# Reviewing a helical minibinder for a ribbon-helix-helix protein

The starting design is an 84-residue helical minibinder set against a ribbon-helix-helix domain-containing protein from Planctomycetaceae. All structures and outcomes here are model predictions, and none comes from an experiment.

Target sequence: MPQNTLNQYRDDNTREIDLADGSKRSVRMTPLLWEKLEFLQIVEGVTTAELATYALEEMTLQDVTFDRAFRGVVAHLANRWT

Starting binder: HSIEEIVEELEEIVENGEGDDEELEEILKELLRSLLKIYFALAEAHENASDEEKEEIAEAIERIAEHIRRLLRLLRIVRARMAQ

Folding the sequences together gives this model.
């Protein structure tokens, strides 16, 4: 009997976030960075839409993928806790 | 004054509906920021620790995490009252 592949996800670190225009986008981040994002939203009142807006701008300015830009935005803001 | 004593006092104040909610929100946020500094520092130390050290660090993480959860519950209560 073949082993059961319990997880059809290619990447357990990938989650959807809401953008300012109401659309969704998949983002890959480490569990720790996802946890930092959660606390930023709760404690500081930022939204994923606001962060995604900064990330879209950073994509263009730095010529990086959205994922890399978004991770950078989250890490930068969470730096107040390091 | 220990973190536990501070959290217990804040729980009593918030649950009894005492104090200024705007002031309480700022106090809760400031305390949460301080605890989150410790929490993420411990998470990094845990990543870099030997197998022998990991258990002790994990226990410290769990204790800080419980304080954080309790403060988040209070923050939610205070914010709900402010929104009314």

Binder helix 2 makes most of the contacts. Its K29 and L32 rest on target V43, R33 forms a salt bridge with target E44, and Y39 hydrogen-bonds to target E35. Binder L36 and F40 both meet target F39 and W81, with F40 also reaching target L32 and K36, while binder K37 lies against W81. From helix 3, I68 and L72 touch target F39, and R79 hydrogen-bonds to the backbone of target I42.

Each design makes replacements in the binder and is compared with the running best, initially the starting design.

## Design 1: R33V, K37W, R79M

Together, R33V, K37W and R79M strongly disfavor predicted binding. The model cannot place the variant with confidence, so only the old contacts offer clues. Valine cannot keep the salt bridge to target E44, methionine cannot replace arginine's hydrogen bond to the target I42 backbone, and tryptophan may crowd target W81. The starting design stays.

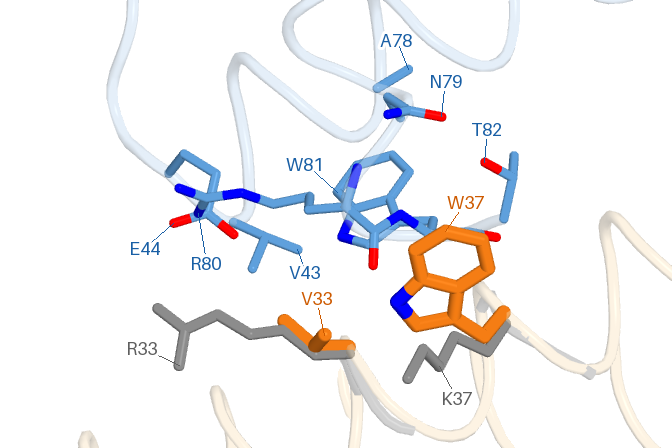
R33V and K37W on the earlier pose near target E44 and W81, with old side chains gray, new ones orange and target residues blue. The close-ups each come from a single predicted structure, whose polar contacts are dashed; the text goes by what most predictions agree on, which may be fewer bonds.

## Design 2: K29R, L32Q, L36M

If we introduce K29R, L32Q and L36M, we see much looser predicted binding and no reliable pose. Glutamine brings a polar amide to where leucine covered target V43, and methionine is a more flexible partner for target F39 and W81. Either could weaken this nonpolar patch, and the arginine's part cannot be separated.

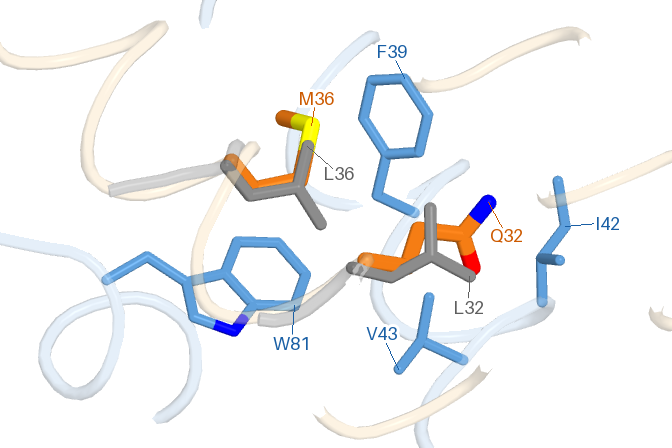
L36M and L32Q on the earlier pose, beside target F39, V43 and W81.

## Design 3: E30R, R63E, R79M

For E30R, R63E and R79M, the prediction is highly unfavorable, with the binder's placement uncertain. Binder E30 and R63 had no stable contact with the target. That makes the loss of R79's hydrogen bond the most direct suspect, although the charge reversals could act indirectly.

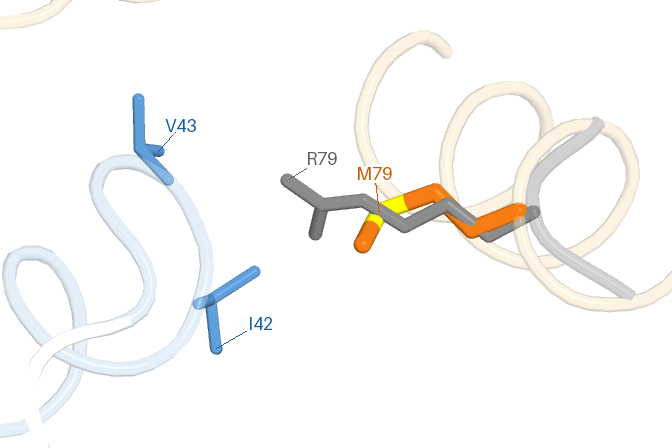
R79M on the earlier pose, near target I42 and V43.

## Design 4: K29I, K37Q

K29I with K37Q weighs heavily against predicted binding, and no dependable complex emerges. The lysines lay against target V43 and W81, respectively. Both replacements remove a positive charge and shorten the side chain, but the old contacts do not reveal which matters.

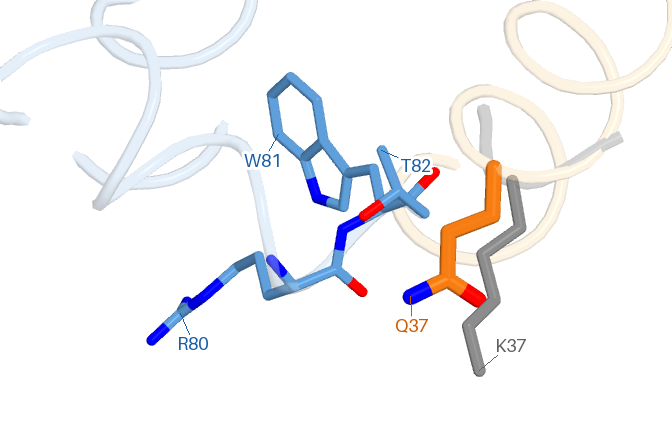
K37Q on the earlier pose, beside target R80, W81 and T82.

## Design 5: F40V, I68L, R79L

With F40V, I68L and R79L, modelled binding is far looser and the pose is unresolved. Valine is probably too small to span target L32, K36, F39 and W81 as the phenylalanine ring did. The design also reshapes binder position 68 against target F39 and removes the hydrogen-bond donor at binder position 79, so the blame cannot be assigned.

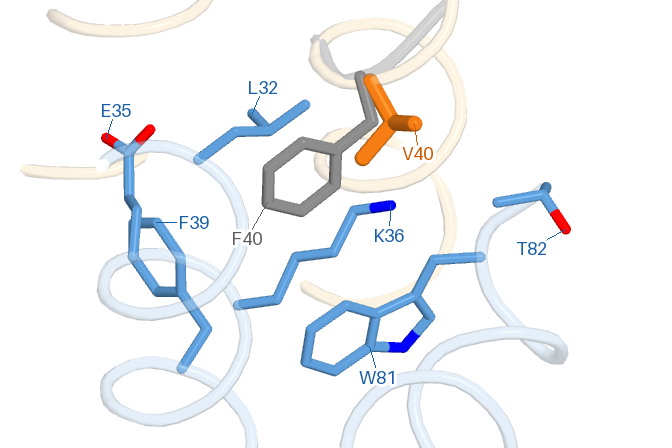
F40V on the earlier pose, among target L32, K36, F39 and W81.

## Design 6: R33L, L36M, K37R

The combination of R33L, L36M and K37R is predicted to be very unfavorable, again without a trustworthy pose. Leucine cannot pair with target E44, and the other replacements alter side chains lying on target W81. Keeping a positive charge at binder position 37 is not enough to offset these changes.

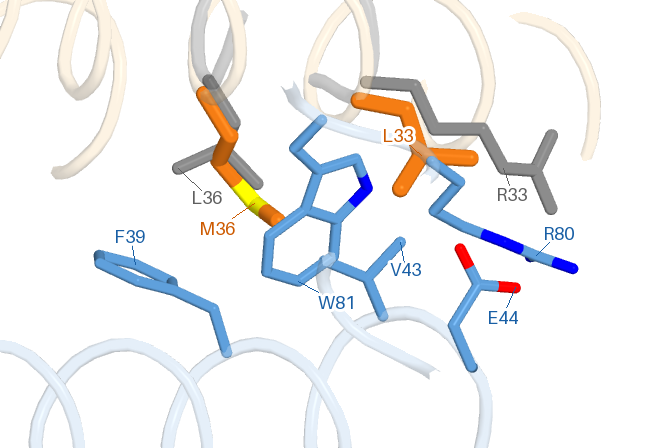
R33L and L36M on the earlier pose, near target F39, E44 and W81.

## Design 7: K29I, R33Y, L75K

K29I, R33Y and L75K sharply disfavor computed binding, leaving the binder with no settled position. Tyrosine lacks the charge for a salt bridge to target E44, and isoleucine changes the contact with target V43. Binder L75 only grazed target I42, but lysine there may suit the nonpolar surroundings poorly.

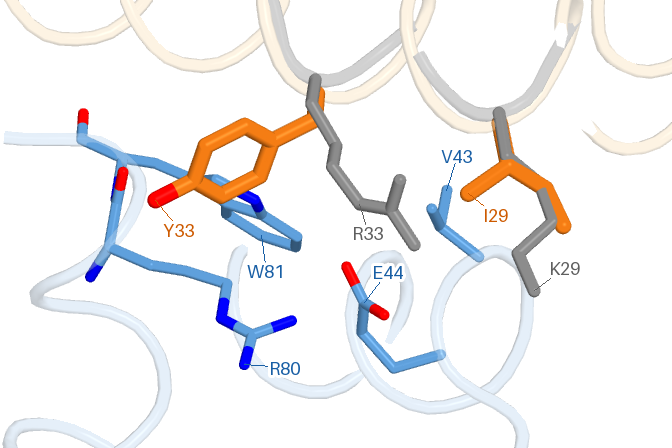
R33Y and K29I on the earlier pose, beside target V43 and E44.

## Design 8: R33V, L72R, R79M

Introducing R33V, L72R and R79M gives much weaker predicted binding and no credible pose. The arginines that bonded to target E44 and I42 are gone, and a long, charged side chain replaces the leucine against target F39. Burying that charge could add to the cost. The starting design remains the running best.

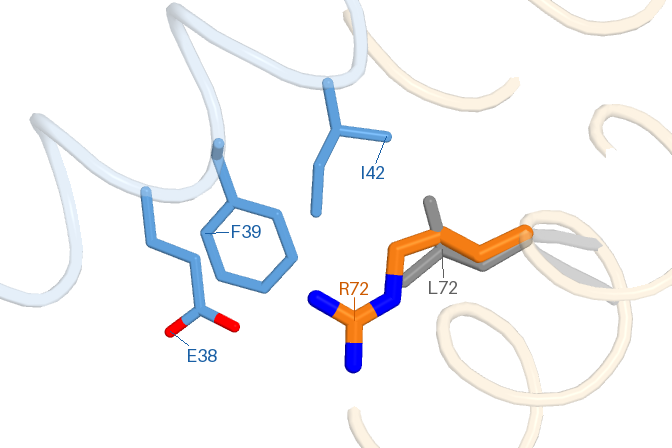
L72R on the earlier pose, near target E38, F39 and I42.

## Design 9: L32M, L36M

L32M with L36M is unfavorable in the prediction, though less severely, and the model does place the binder. Binder M32 keeps the contact with target V43, while M36 holds target F39 but trades W81 for L6. Binder L72 gains target I42, yet K37 loses W81 and F40 loses both F39 and W81. The methionines appear to unsettle the aromatic packing, suggesting that shape matters as well as hydrophobicity. Neither is kept.

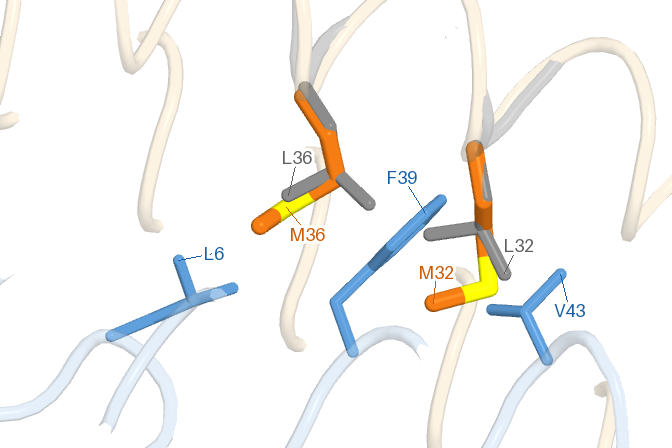
L36M and L32M near target L6, F39 and V43, with the old binder laid onto the new pose.

## Design 10: H1P, A43K

H1P and A43K together favor predicted binding. Binder A43 hardly reached target L32, whereas lysine lays its hydrocarbon stem against that leucine and forms a salt bridge with target E35. Binder position 1 has no lasting target contact before or after, so the lysine is the likelier explanation, though it is not tested alone. This design becomes the running best.

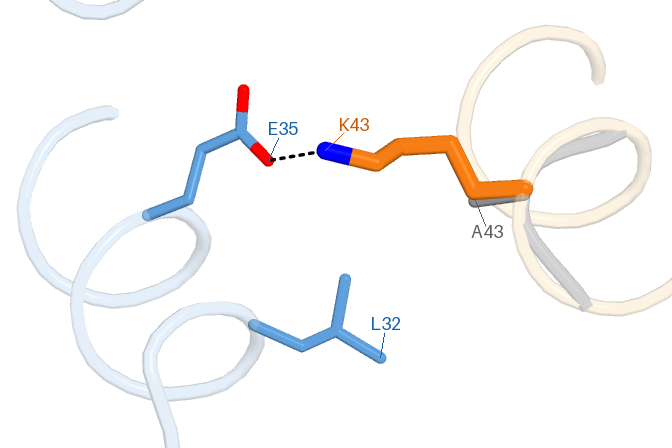
A43K beside target L32 and E35, with the old binder laid onto the new pose.

## Design 11: F40Y, R79A

If we add F40Y and R79A, predicted binding loosens greatly and the pose becomes uncertain. In the running best, binder F40 sits among target L32, E35, K36, F39 and W81, where an added hydroxyl may not fit. Alanine also gives up R79's hydrogen bonds, which now reach the backbone of both target I42 and V43. Design 10 stands.

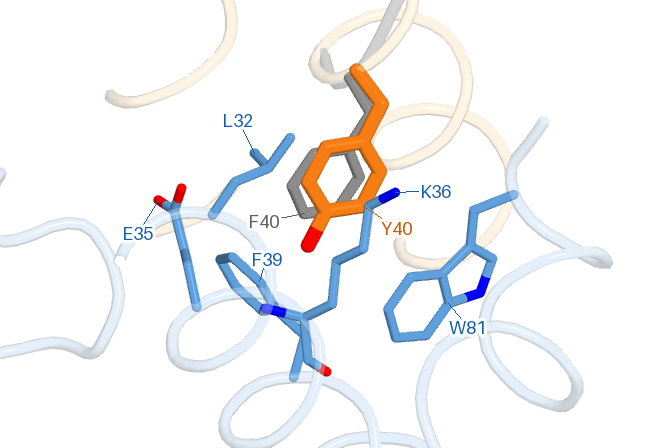
F40Y on the earlier pose, among target L32, E35, K36, F39 and W81.

## Design 12: K37H, Y39V

The model rates K37H with Y39V as strongly unfavorable and finds no convincing pose. Valine has neither the hydroxyl nor the reach with which tyrosine hydrogen-bonded to and lay against target E35. Histidine puts a rigid ring beside target W81, which may also contribute. Both are dropped.

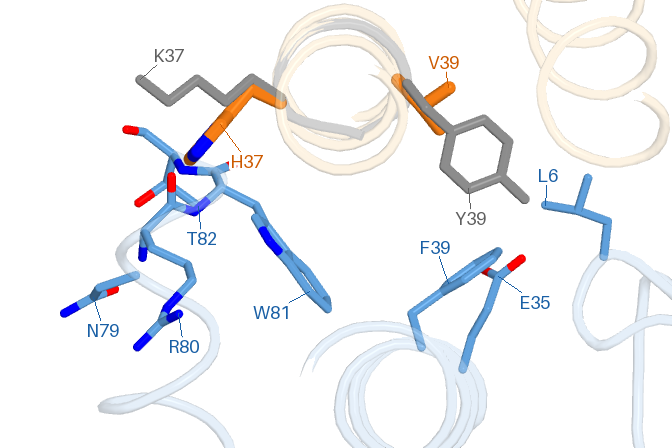
Y39V and K37H on the earlier pose, near target E35 and W81.

## Design 13: E47M, L72I

E47M and L72I improve predicted binding. In the running best, binder L72 only brushes target F39 and I42, while isoleucine packs against both. Its branch lies closer to the backbone, which may fill this space better without adding bulk or charge. Binder position 47 makes no steady target contact either way, though an indirect effect is possible. Both replacements join the running best.

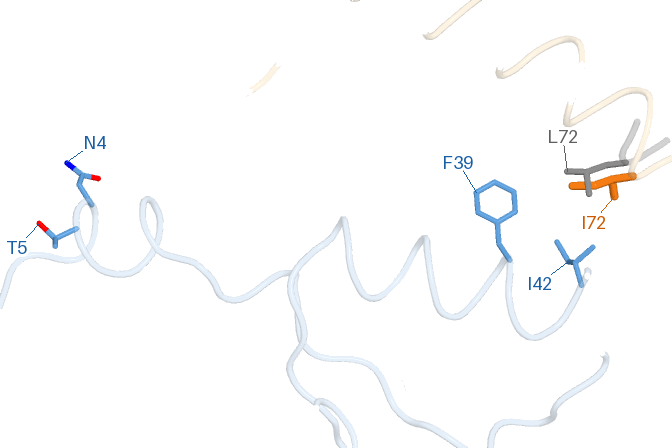
L72I beside target F39 and I42.

## Design 14: I3P, E30R, K37A

With I3P, E30R and K37A, we see tighter predicted binding. Binder A37 keeps lysine's contact with target W81 and adds T82, the target's last residue. A small side chain may let that end settle closer, which would fit the poor showing of designs carrying tryptophan, glutamine, arginine or histidine here. Binder positions 3 and 30 stay out of regular contact, but their share of the gain is unknown. All three are carried forward.

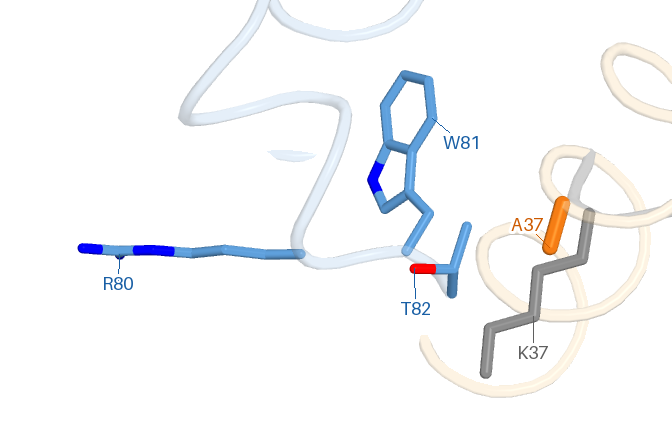
K37A beside target R80, W81 and T82.

## Design 15: R33M, L36G

R33M with L36G is markedly unfavorable for computed binding. Binder R33, which by now also lies on target W81, gives way to a methionine that touches target L40, V43 and W81 but cannot pair with E44. Binder K29 takes up that salt bridge. Glycine, a poor helix former, loses target W81 and scarcely reaches F39, while binder A37 loses target T82 and I72 loses F39. The substitute salt bridge seems unable to make up for the hollowed center, and design 14 stays.

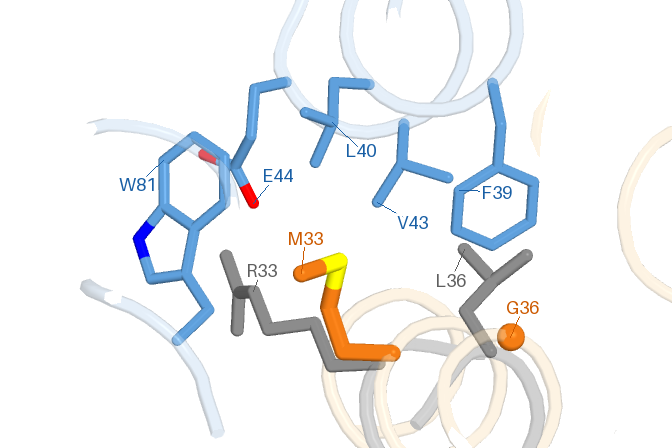
R33M and L36G among target F39, L40, V43, E44 and W81.

## Design 16: R33F, I72Y

R33F and I72Y strongly disfavor modelled binding. Phenylalanine lies against target V43, E44 and W81, but the salt bridge is gone. Tyrosine keeps target I42 and loses F39. Binder A37 also parts from target T82, and binder K43 from target L32, suggesting that the rings shift the fit along the interface. Neither is retained.

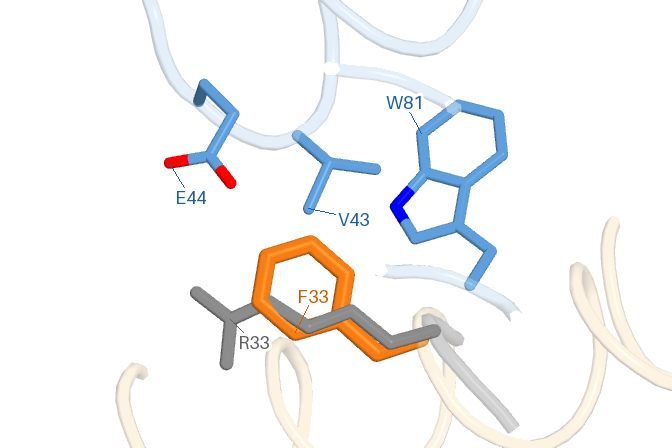
R33F beside target V43, E44 and W81.

## Design 17: K29L, L32F

If we introduce K29L and L32F, predicted binding is far looser. Leucine preserves the contact with target V43, and phenylalanine extends from V43 to target F39 and I42. However, binder I72 loses target F39 and binder A37 loses target T82. The larger ring may gain its contacts at the expense of established ones, although the lost lysine could matter too. The running best is unchanged.

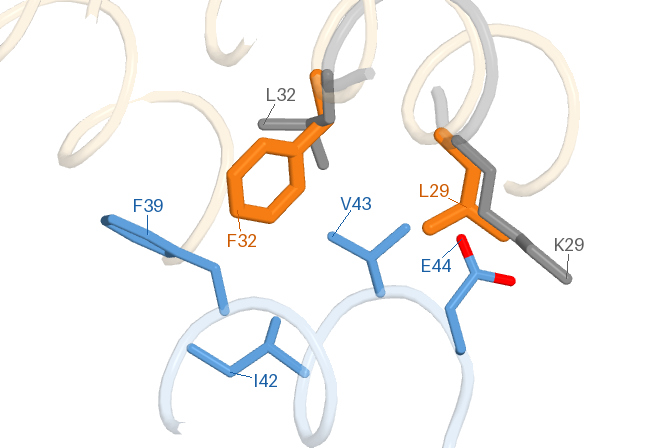
L32F and K29L near target F39, I42, V43 and E44.

## The final design

Design 14 is the best overall, carrying H1P, I3P, E30R, K37A, A43K, E47M and L72I. Its interface is modelled with confidence, and its predicted binding is far better than the starting design's.

Final binder: PSPEEIVEELEEIVENGEGDDEELEEILKRLLRSLLAIYFALKEAHMNASDEEKEEIAEAIERIAEHIRRLIRLLRIVRARMAQ

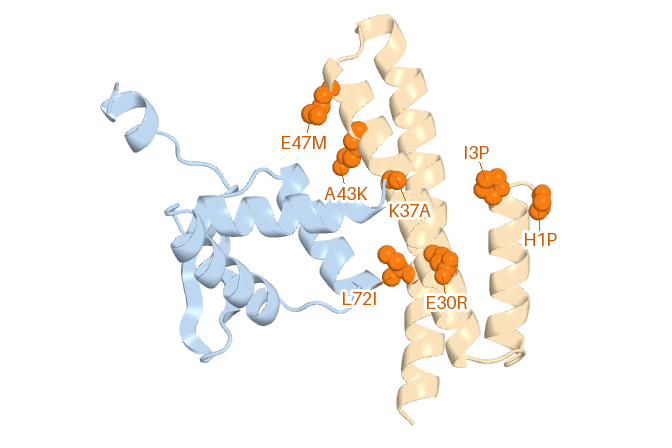
The final complex, with the target pale blue, the binder pale orange and side chains that differ from the start as orange spheres.

## What this target wants from a binder

The predictions favor a closely fitted nonpolar center over target F39, I42, V43 and W81. On the binder, that means leucines at 32 and 36, phenylalanine at 40 and isoleucines at 68 and 72. The stem of binder K29 helps cover target V43, and a small alanine at 37 meets target W81 and T82.

Around that center, they favor specific polar partners: binder R33 for target E44, binder Y39 and K43 for target E35, and binder R79 for the backbone of target I42 and V43. Every design that replaces R33 or R79 is predicted to bind far worse.

The models argue against exchanging those arginines for uncharged residues, using methionine or glycine at binder position 36, altering the ring at 40, or adding bulk at 32, 37 or 72. Because replacements always come in groups, these preferences are inferences. Across them, extra hydrophobic contact appears useful only when the existing packing and polar bonds survive.